Shaping a minibinder against a CRM domain protein

The starting design is a helical minibinder of 94 residues that rests its first two helices against a CRM domain-containing protein from Leptotrichiaceae. All structures here are computer models, and every binding outcome is a prediction drawn from them, not a measurement.

Target (possibly one domain of the full protein): MNSKERNFLRKRAHGLEPVVRVGKEGLTDMVIESIKSYIEKNELMKVKLLQNSLEDVNIELINEIETKAKCFFVGSVGKVMIFFKEKRDKNKLGEITKEFIEFKKKWREINE

Starting design: SRLRQYIQILRSFRKAARDPRITKREILNAIDKYLDLLDQFGSGPLQRKVRAFLAETKRVIRAQKGDAWRRALKRFLAQGDALLREVERALARQ

Here is the predicted structure of the unmutated complex.
Amino acid sequence: MNSKERNFLRKRAHGLEPVVRVGKEGLTDMVIESIKSYIEKNELMKVKLLQNSLEDVNIELINEIETKAKCFFVGSVGKVMIFFKEKRDKNKLGEITKEFIEFKKKWREINE
Amino acid sequence: SRLRQYIQILRSFRKAARDPRITKREILNAIDKYLDLLDQFGSGPLQRKVRAFLAETKRVIRAQKGDAWRRALKRFLAQGDALLREVERALARQ
């Protein structure tokens, strides 16, 4: 996912509320499963580090979420991270996946 | 600390660059991710060095045709290791 694609999804995420919160216990199995389950259905989500977390947003945290929840980092603002997962089933595409696919097609046509 | 975040980014770059299965698109996407995070960590001489390194790596890799980008990535891996040692030394002085 390149910078233009991330910016498109970041704008689309504007106004979403964090649905998973990470506290002092960090990325427990329950937290990872919550992220994985939510993003599979809803495609785009915010994950918030609570103030009692011992870490700020960092690359190791992002990489762990991407790997374990099988999703892609879109961006962050303060303690809030944004993740995206394209729906793979063409018959069950969500609105965000449809918009992202159209954005990618338009971008390729301009730059090819 | 900010120095620890730069170290984490450079170590993540090293791990990605050493992965024999990584594709050109994947390494370019990883570099874009690192640049986005760096822009959130503020500014300073070491931040600017890390940012310049990642930006130049992206520029050169993207311009390569065929498989030439893999040889270029190996050269940048060596430069990244040197920069990582510089930031690690700076952290040790704190």

Binder Ile9, Ser12, Lys33, Tyr34 and Leu37 gather around Ile59, on a target helix. Lys33 also reaches target Asn63, Glu66 and Phe73, while binder Asn29 and Gln40 hydrogen-bond to target Met1 and Ser76, respectively.

Each mutant is built from, and compared with, the template, meaning the best design so far. Substitutions are always in the binder, and target residues are identified as such.

Mutant 1. What follows from Ile9→Glu, Asn29→Phe, Asp32→Glu and Lys33→Ile? Ile9 covers target Ile59, Asn29 bonds to target Met1, Asp32 grazes the target's N-terminal region, and Lys33 pairs with target Glu66.

Result: Predicted affinity falls sharply, and no reliable complex emerges. Losing lysine's charge and placing a carboxylate beside hydrophobic target Ile59 are both plausible causes.

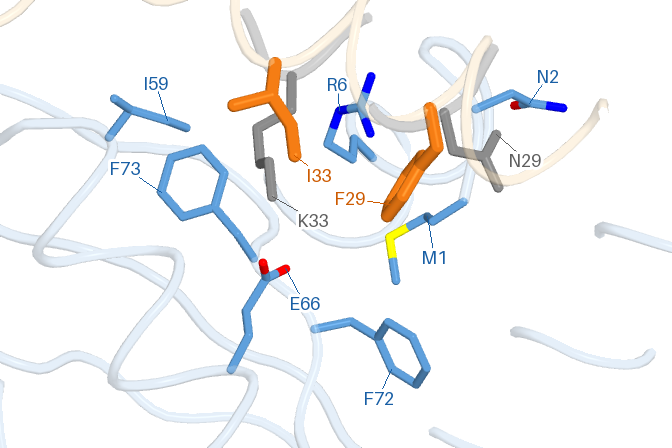
Lys33→Ile and Asn29→Phe overlaid on the template's pose near target Met1, Ile59 and Glu66, with old side chains gray, new ones orange and target residues blue. Here and below, any dashes link polar atoms that lie close in one sampled model; only those that persist from model to model count as bonds in the text.

Mutant 2. How does Gln5→Val fare? Gln5, in the first helix, only brushes target Asp56 and Val57.

Result: Predicted affinity rises, and this becomes the template. Val5 packs against target Val57, and binder Gln8 gains a hydrogen bond to the target Ile59 backbone, though some neighboring packing is lost. A compact nonpolar group probably suits the exposed valine.

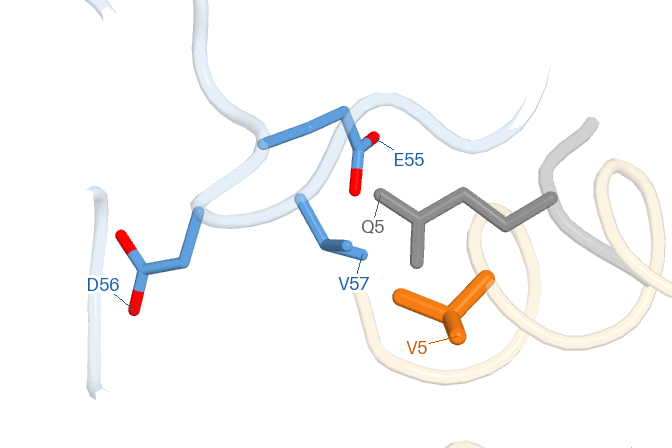
Gln5→Val beside target Asp56 and Val57.

Mutant 3. What about Val5→Ala, Asp32→Glu, Leu37→Ala and Gln40→Leu? Val5 meets target Val57, and Leu37 target Ile59 and Phe73; Asp32 and Gln40 make only glancing contact.

Result: The set is predicted to be very damaging, leaving the binder's placement uncertain. The alanines may strip away needed hydrophobic surface, but blame cannot be apportioned.

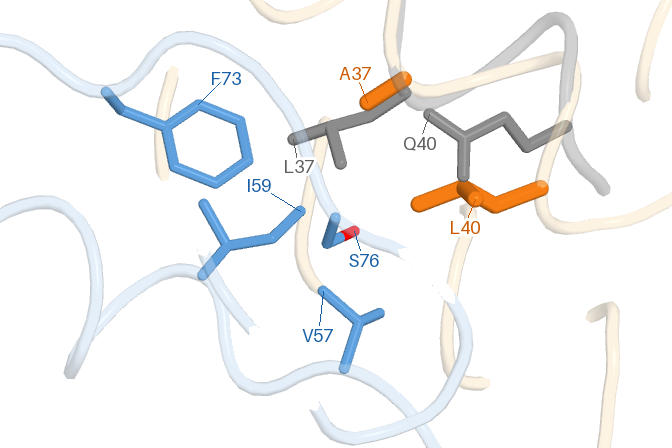
Gln40→Leu and Leu37→Ala overlaid on the template's pose near target Ile59, Phe73 and Ser76.

Mutant 4. What does Asn29→Asp do? Asn29, in the second helix, hydrogen-bonds to the target Met1 backbone.

Result: It is predicted to diminish binding. Asp29 keeps that bond and packs on target Met1, while binder Asp36 trades its salt bridge with target Arg10 for contact with target Ser3. These shifts offer no clear explanation.

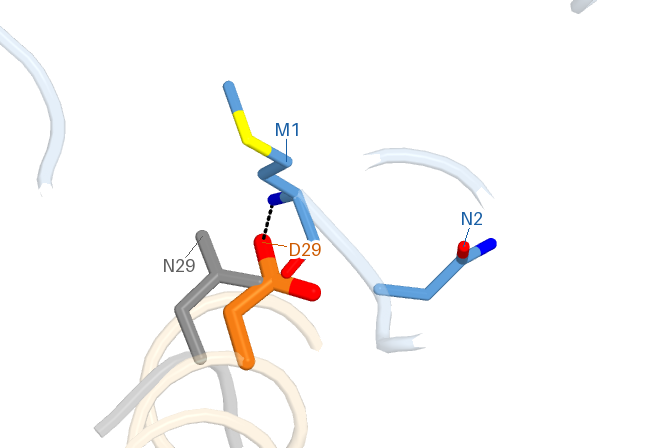
Asn29→Asp beside target Met1 and Asn2.

Mutant 5. And Gln8→Gly? Gln8 hydrogen-bonds to the backbone of target Val57 and Ile59.

Result: The substitution is computed to be unfavorable. Gly8 scarcely reaches the target, and binder Ser12, Lys33 and Tyr34 replace Ile9 against target Ile59. In this template, the new packing apparently fails to repay the lost hydrogen bonds.

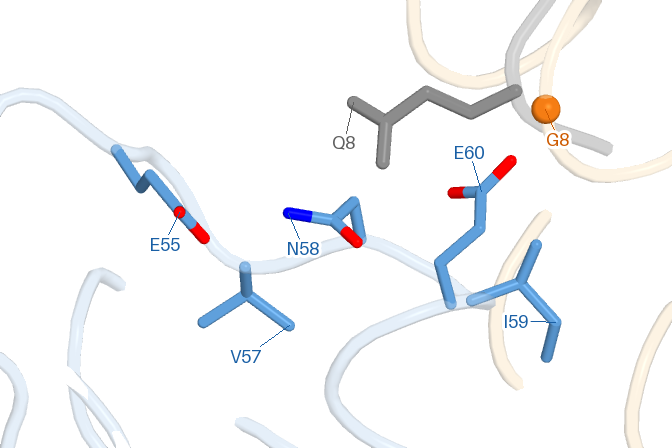
Gln8→Gly near target Val57, Ile59 and Glu60.

Mutant 6. What is the effect of Leu37→Arg? Leu37 lies against target Ile59 and Phe73.

Result: Predicted affinity falls steeply, with no dependable pose. Burying a charge between these hydrophobic side chains is probably costly.

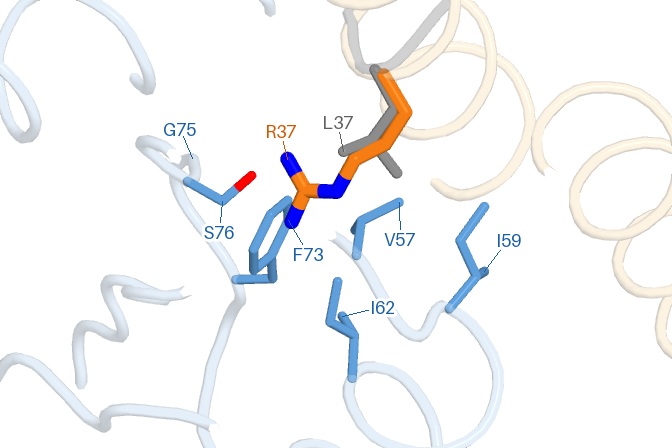
Leu37→Arg overlaid on the template's pose near target Ile59, Ile62 and Phe73.

Mutant 7. How do Val5→Ala, Gln8→Tyr, Ser12→Lys and Asp32→Lys combine? Val5 and Gln8 engage target Val57, Ser12 skims target Ile59 and Asn63, and Asp32 lies near target Arg6.

Result: They are predicted to be very harmful, and the model cannot settle on a complex. Crowding at positions 8 and 12, or repulsion between Lys32 and target Arg6, could contribute.

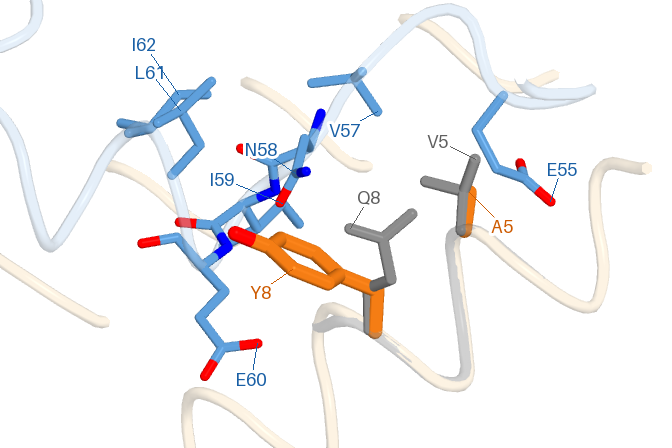
Gln8→Tyr and Val5→Ala overlaid on the template's pose near target Val57 and Ile59.

Mutant 8. What does Gln40→Leu do alone? In this template Gln40 just grazes Ser76, on a target strand.

Result: It is predicted to diminish binding greatly. Leu40 packs on target Phe73 and Ser76, but binder Gln8 and Asn29 each lose a hydrogen bond and Lys33 leaves target Phe73. The branched side chain may push its neighbors out of position.

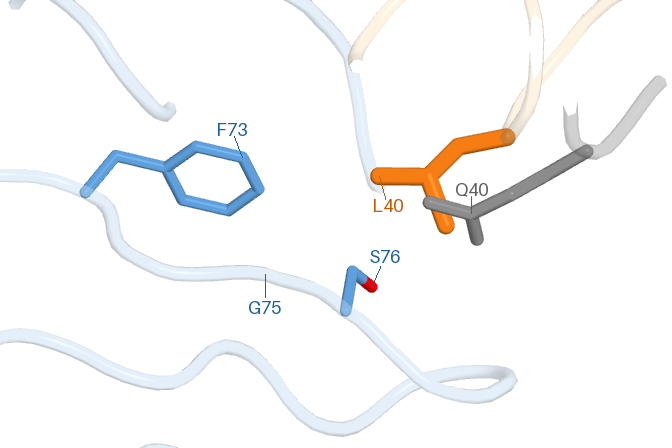
Gln40→Leu beside target Phe73 and Ser76.

Mutant 9. What comes of Asp36→Ala? Asp36, in the second helix, forms a salt bridge with target Arg10.

Result: This is predicted to boost binding, and the template now carries Val5 and Ala36. Ala36 packs on target Arg6; binder Gln40 gains a bond to the target Ser76 backbone as Asn29 loses its own to target Met1. A small, helix-friendly residue may seat better, and exposed salt bridges often contribute little.

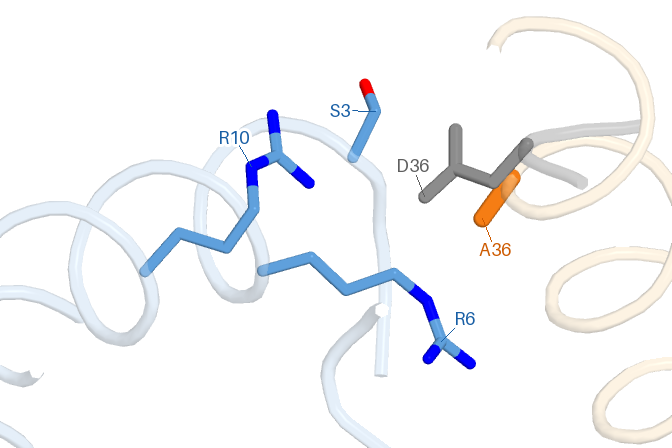
Asp36→Ala near target Arg6 and Arg10.

Mutant 10. How does Asn29→Asp behave in this template? Asn29 now only brushes target Met1 and Arg6.

Result: It is predicted to be harmless, with no real gain, so the template stands. Asp29 is equally peripheral. The contrast with mutant 4 suggests that its effect depends on its surroundings.

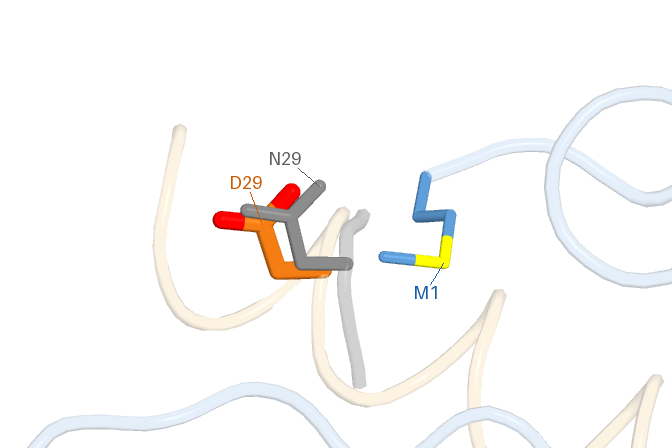
Asn29→Asp beside target Met1.

Mutant 11. What about Ser1→Gly, Gln8→Leu, Lys33→Glu and Phe41→Tyr? Ser1 grazes target Glu55, Gln8 bonds to the target backbone, Lys33 pairs with target Glu66, and Phe41 rests on target Val57.

Result: Predicted affinity falls a long way, and no convincing pose remains. Glu33 would face a like charge, making it one suspect.

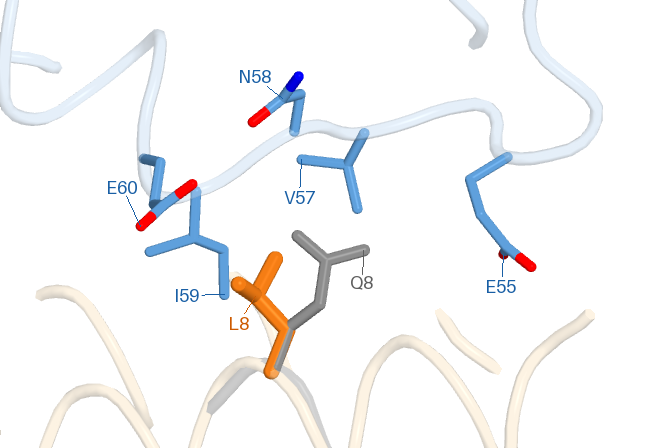
Gln8→Leu overlaid on the template's pose near target Val57 and Ile59.

Mutant 12. What happens with Val5→Met, Ile9→Phe, Asp32→Gln and Lys33→Leu? Val5 and Ile9 cover target Val57 and Ile59, Asp32 skims target Asn2, and Lys33 bonds to target Asn63 and Glu66.

Result: The combination is computed to be strongly unfavorable, without a trustworthy complex. Leucine cannot make lysine's polar bonds, and the larger first-helix residues may not fit.

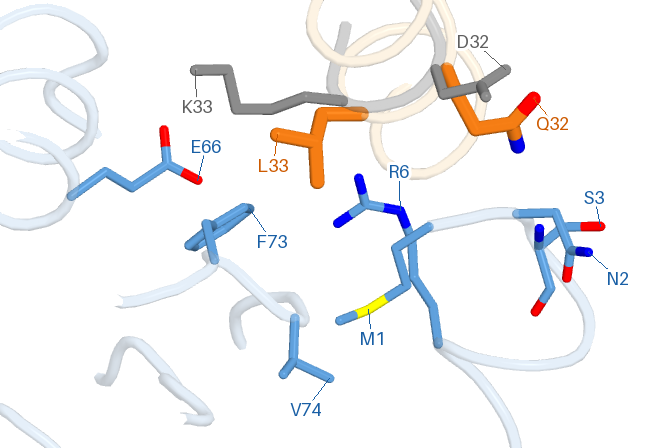
Lys33→Leu and Asp32→Gln overlaid on the template's pose near target Arg6, Glu66 and Phe73.

Mutant 13. How do Ser1→Gln, Ser12→Thr, Lys33→Arg and Phe41→Val fare? Ser1 lies near target Glu55, Ser12 and Lys33 both bond to target Asn63, and Phe41 touches target Val57.

Result: They are predicted to be highly damaging, and the docking becomes uncertain. Keeping a positive charge at position 33 is insufficient here; arginine's shape or the other substitutions may be responsible.

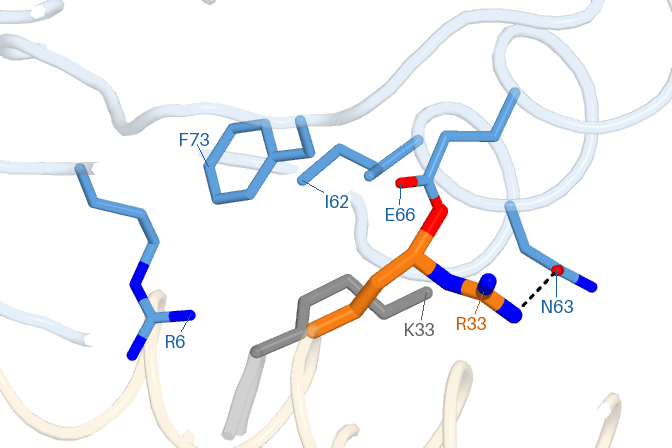
Lys33→Arg near target Asn63, Glu66 and Phe73.

Mutant 14. What does Asp67→Arg do? Asp67, in the fourth helix, makes no lasting target contact.

Result: It is predicted to be tolerated, with affinity about level, and is not kept. Arg67 also stays clear of the target, which likely explains why reversing the charge matters so little.

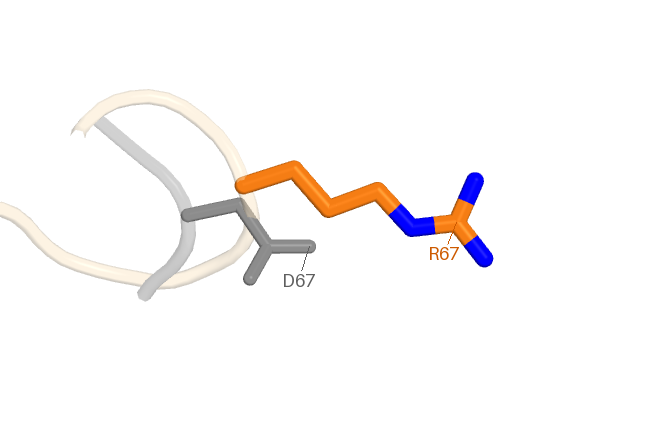
Asp67→Arg, with no target residue near enough to draw.

Mutant 15. What follows from Val5→Ile, Gln8→Lys, Asp32→Pro and Ala36→Met? Val5 and Gln8 meet target Val57, while Asp32 grazes target Arg6 and Ala36 packs on it.

Result: Predicted affinity falls heavily, and the binder has no reliable placement. Proline may distort the second helix, and methionine may overfill alanine's space.

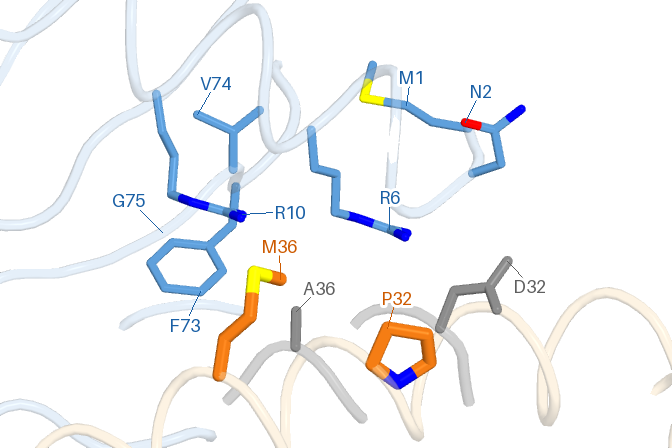
Ala36→Met and Asp32→Pro near target Arg6, Arg10 and Phe73.

Mutant 16. And Val5→Tyr, Asp32→Asn, Tyr34→Asp and Gln40→Leu? Val5 packs on target Val57, Asp32 and Tyr34 touch the target lightly, and Gln40 bonds to target Ser76.

Result: The set is predicted to be severely harmful. The binder shifts, Tyr5 meets target Asn58 and Ile59, and Gln8 loses its bonds to the target backbone. Leu40 again lies on target Phe73 and may share the blame, given mutant 8.

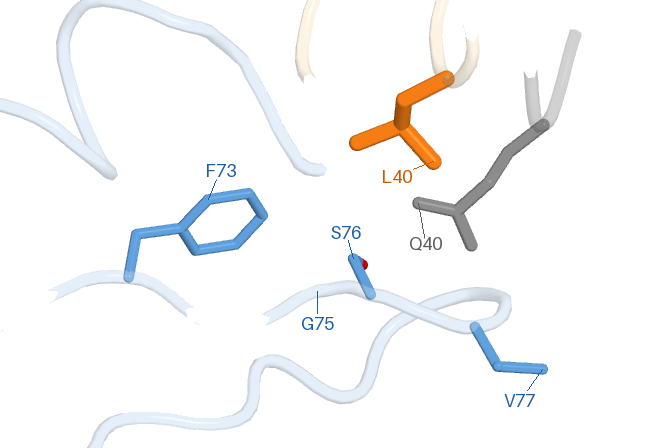
Gln40→Leu near target Phe73, Ser76 and Val77.

Mutant 17. What is the effect of Leu37→Gln? Leu37 nestles among target Ile59, Ile62 and Phe73.

Result: Binding is predicted to diminish drastically, with no credible pose. Even an uncharged polar group fares poorly, suggesting that this spot needs hydrophobic packing.

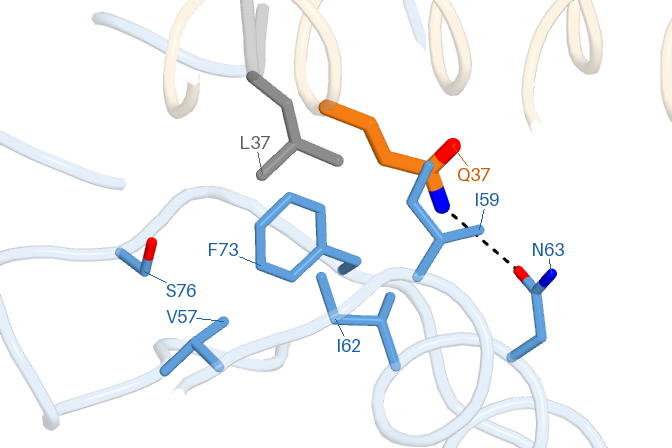
Leu37→Gln among target Ile59, Ile62 and Phe73.

Mutant 18. How do Gln8→Gly, Asn29→Asp, Gln40→Gly and Arg93→Ala combine? Gln8 bonds to the backbone of target Val57 and Ile59, Asn29 grazes target Met1, Gln40 bonds to target Ser76, and Arg93 has no steady partner.

Result: Predicted affinity rises greatly, and all four enter the template. Gly40 makes a backbone-to-backbone hydrogen bond with target Gly78. Binder Asp32 engages target Asn2 and Ser3, and Ser12 packs on target Ile59, while Val5 and Ile9 lose their packing. The glycines may allow a closer fit, but no single substitution can take credit: Gln8→Gly alone was unfavorable in an earlier template.

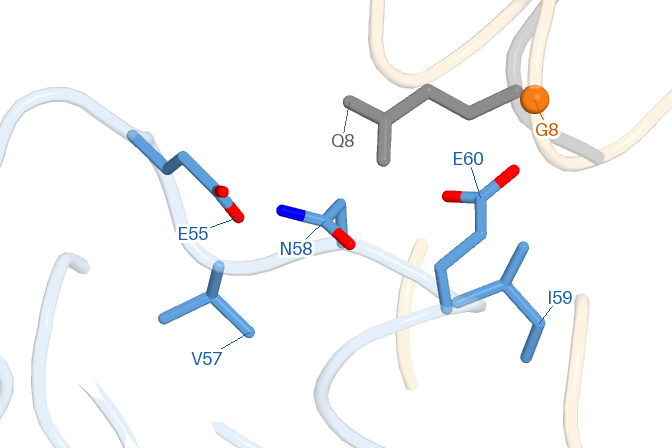
Gln8→Gly near target Val57, Asn58 and Ile59.

Mutant 19. What does Ala36→Leu do? Ala36 lightly touches target Arg6 and the target strand from Phe73 to Ser76.

Result: It is computed to be very unfavorable. Leu36 packs on target Arg6 and Phe73, but binder Asp32 loses its hold on target Asn2 and Ser3. The added bulk probably props the helix away.

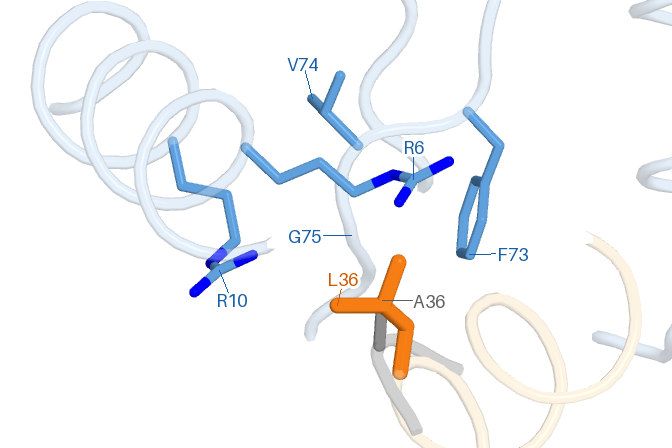
Ala36→Leu near target Arg6 and Phe73.

The best design overall is mutant 18, with a confidently modeled interface and predicted binding far above that of the start. It carries Gln5→Val, Gln8→Gly, Asn29→Asp, Asp36→Ala, Gln40→Gly and Arg93→Ala.

Final design: SRLRVYIGILRSFRKAARDPRITKREILDAIDKYLALLDGFGSGPLQRKVRAFLAETKRVIRAQKGDAWRRALKRFLAQGDALLREVERALAAQ

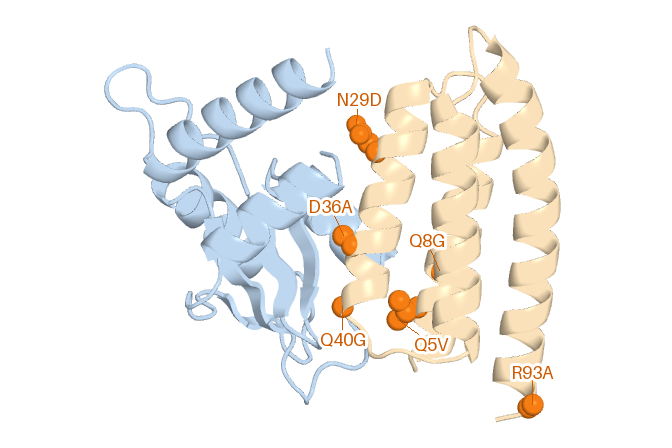
The final complex, with the target pale blue, the binder pale orange and side chains that differ from the start as orange spheres.

The predictions favor a binder whose second helix carries the interface. Position 37 wants a hydrophobic side chain like leucine against target Ile59, Ile62 and Phe73, with binder Ser12 and Tyr34 also covering that Ile59. Lys33 links target Asn63 and Glu66, and Asp32 holds the target Ser3 backbone; both look worth keeping, although neither was changed alone.

Around these anchors, the models prefer small residues: alanine at 36, and glycines at 8 and 40 as part of the final combination. Valine at 5 is predicted to be helpful in the starting pose, though its packing later disappears. Avoid polar or charged groups at 37 and bulky hydrophobic ones at 36 and 40, where extra packing comes with lost contacts elsewhere and lower predicted affinity.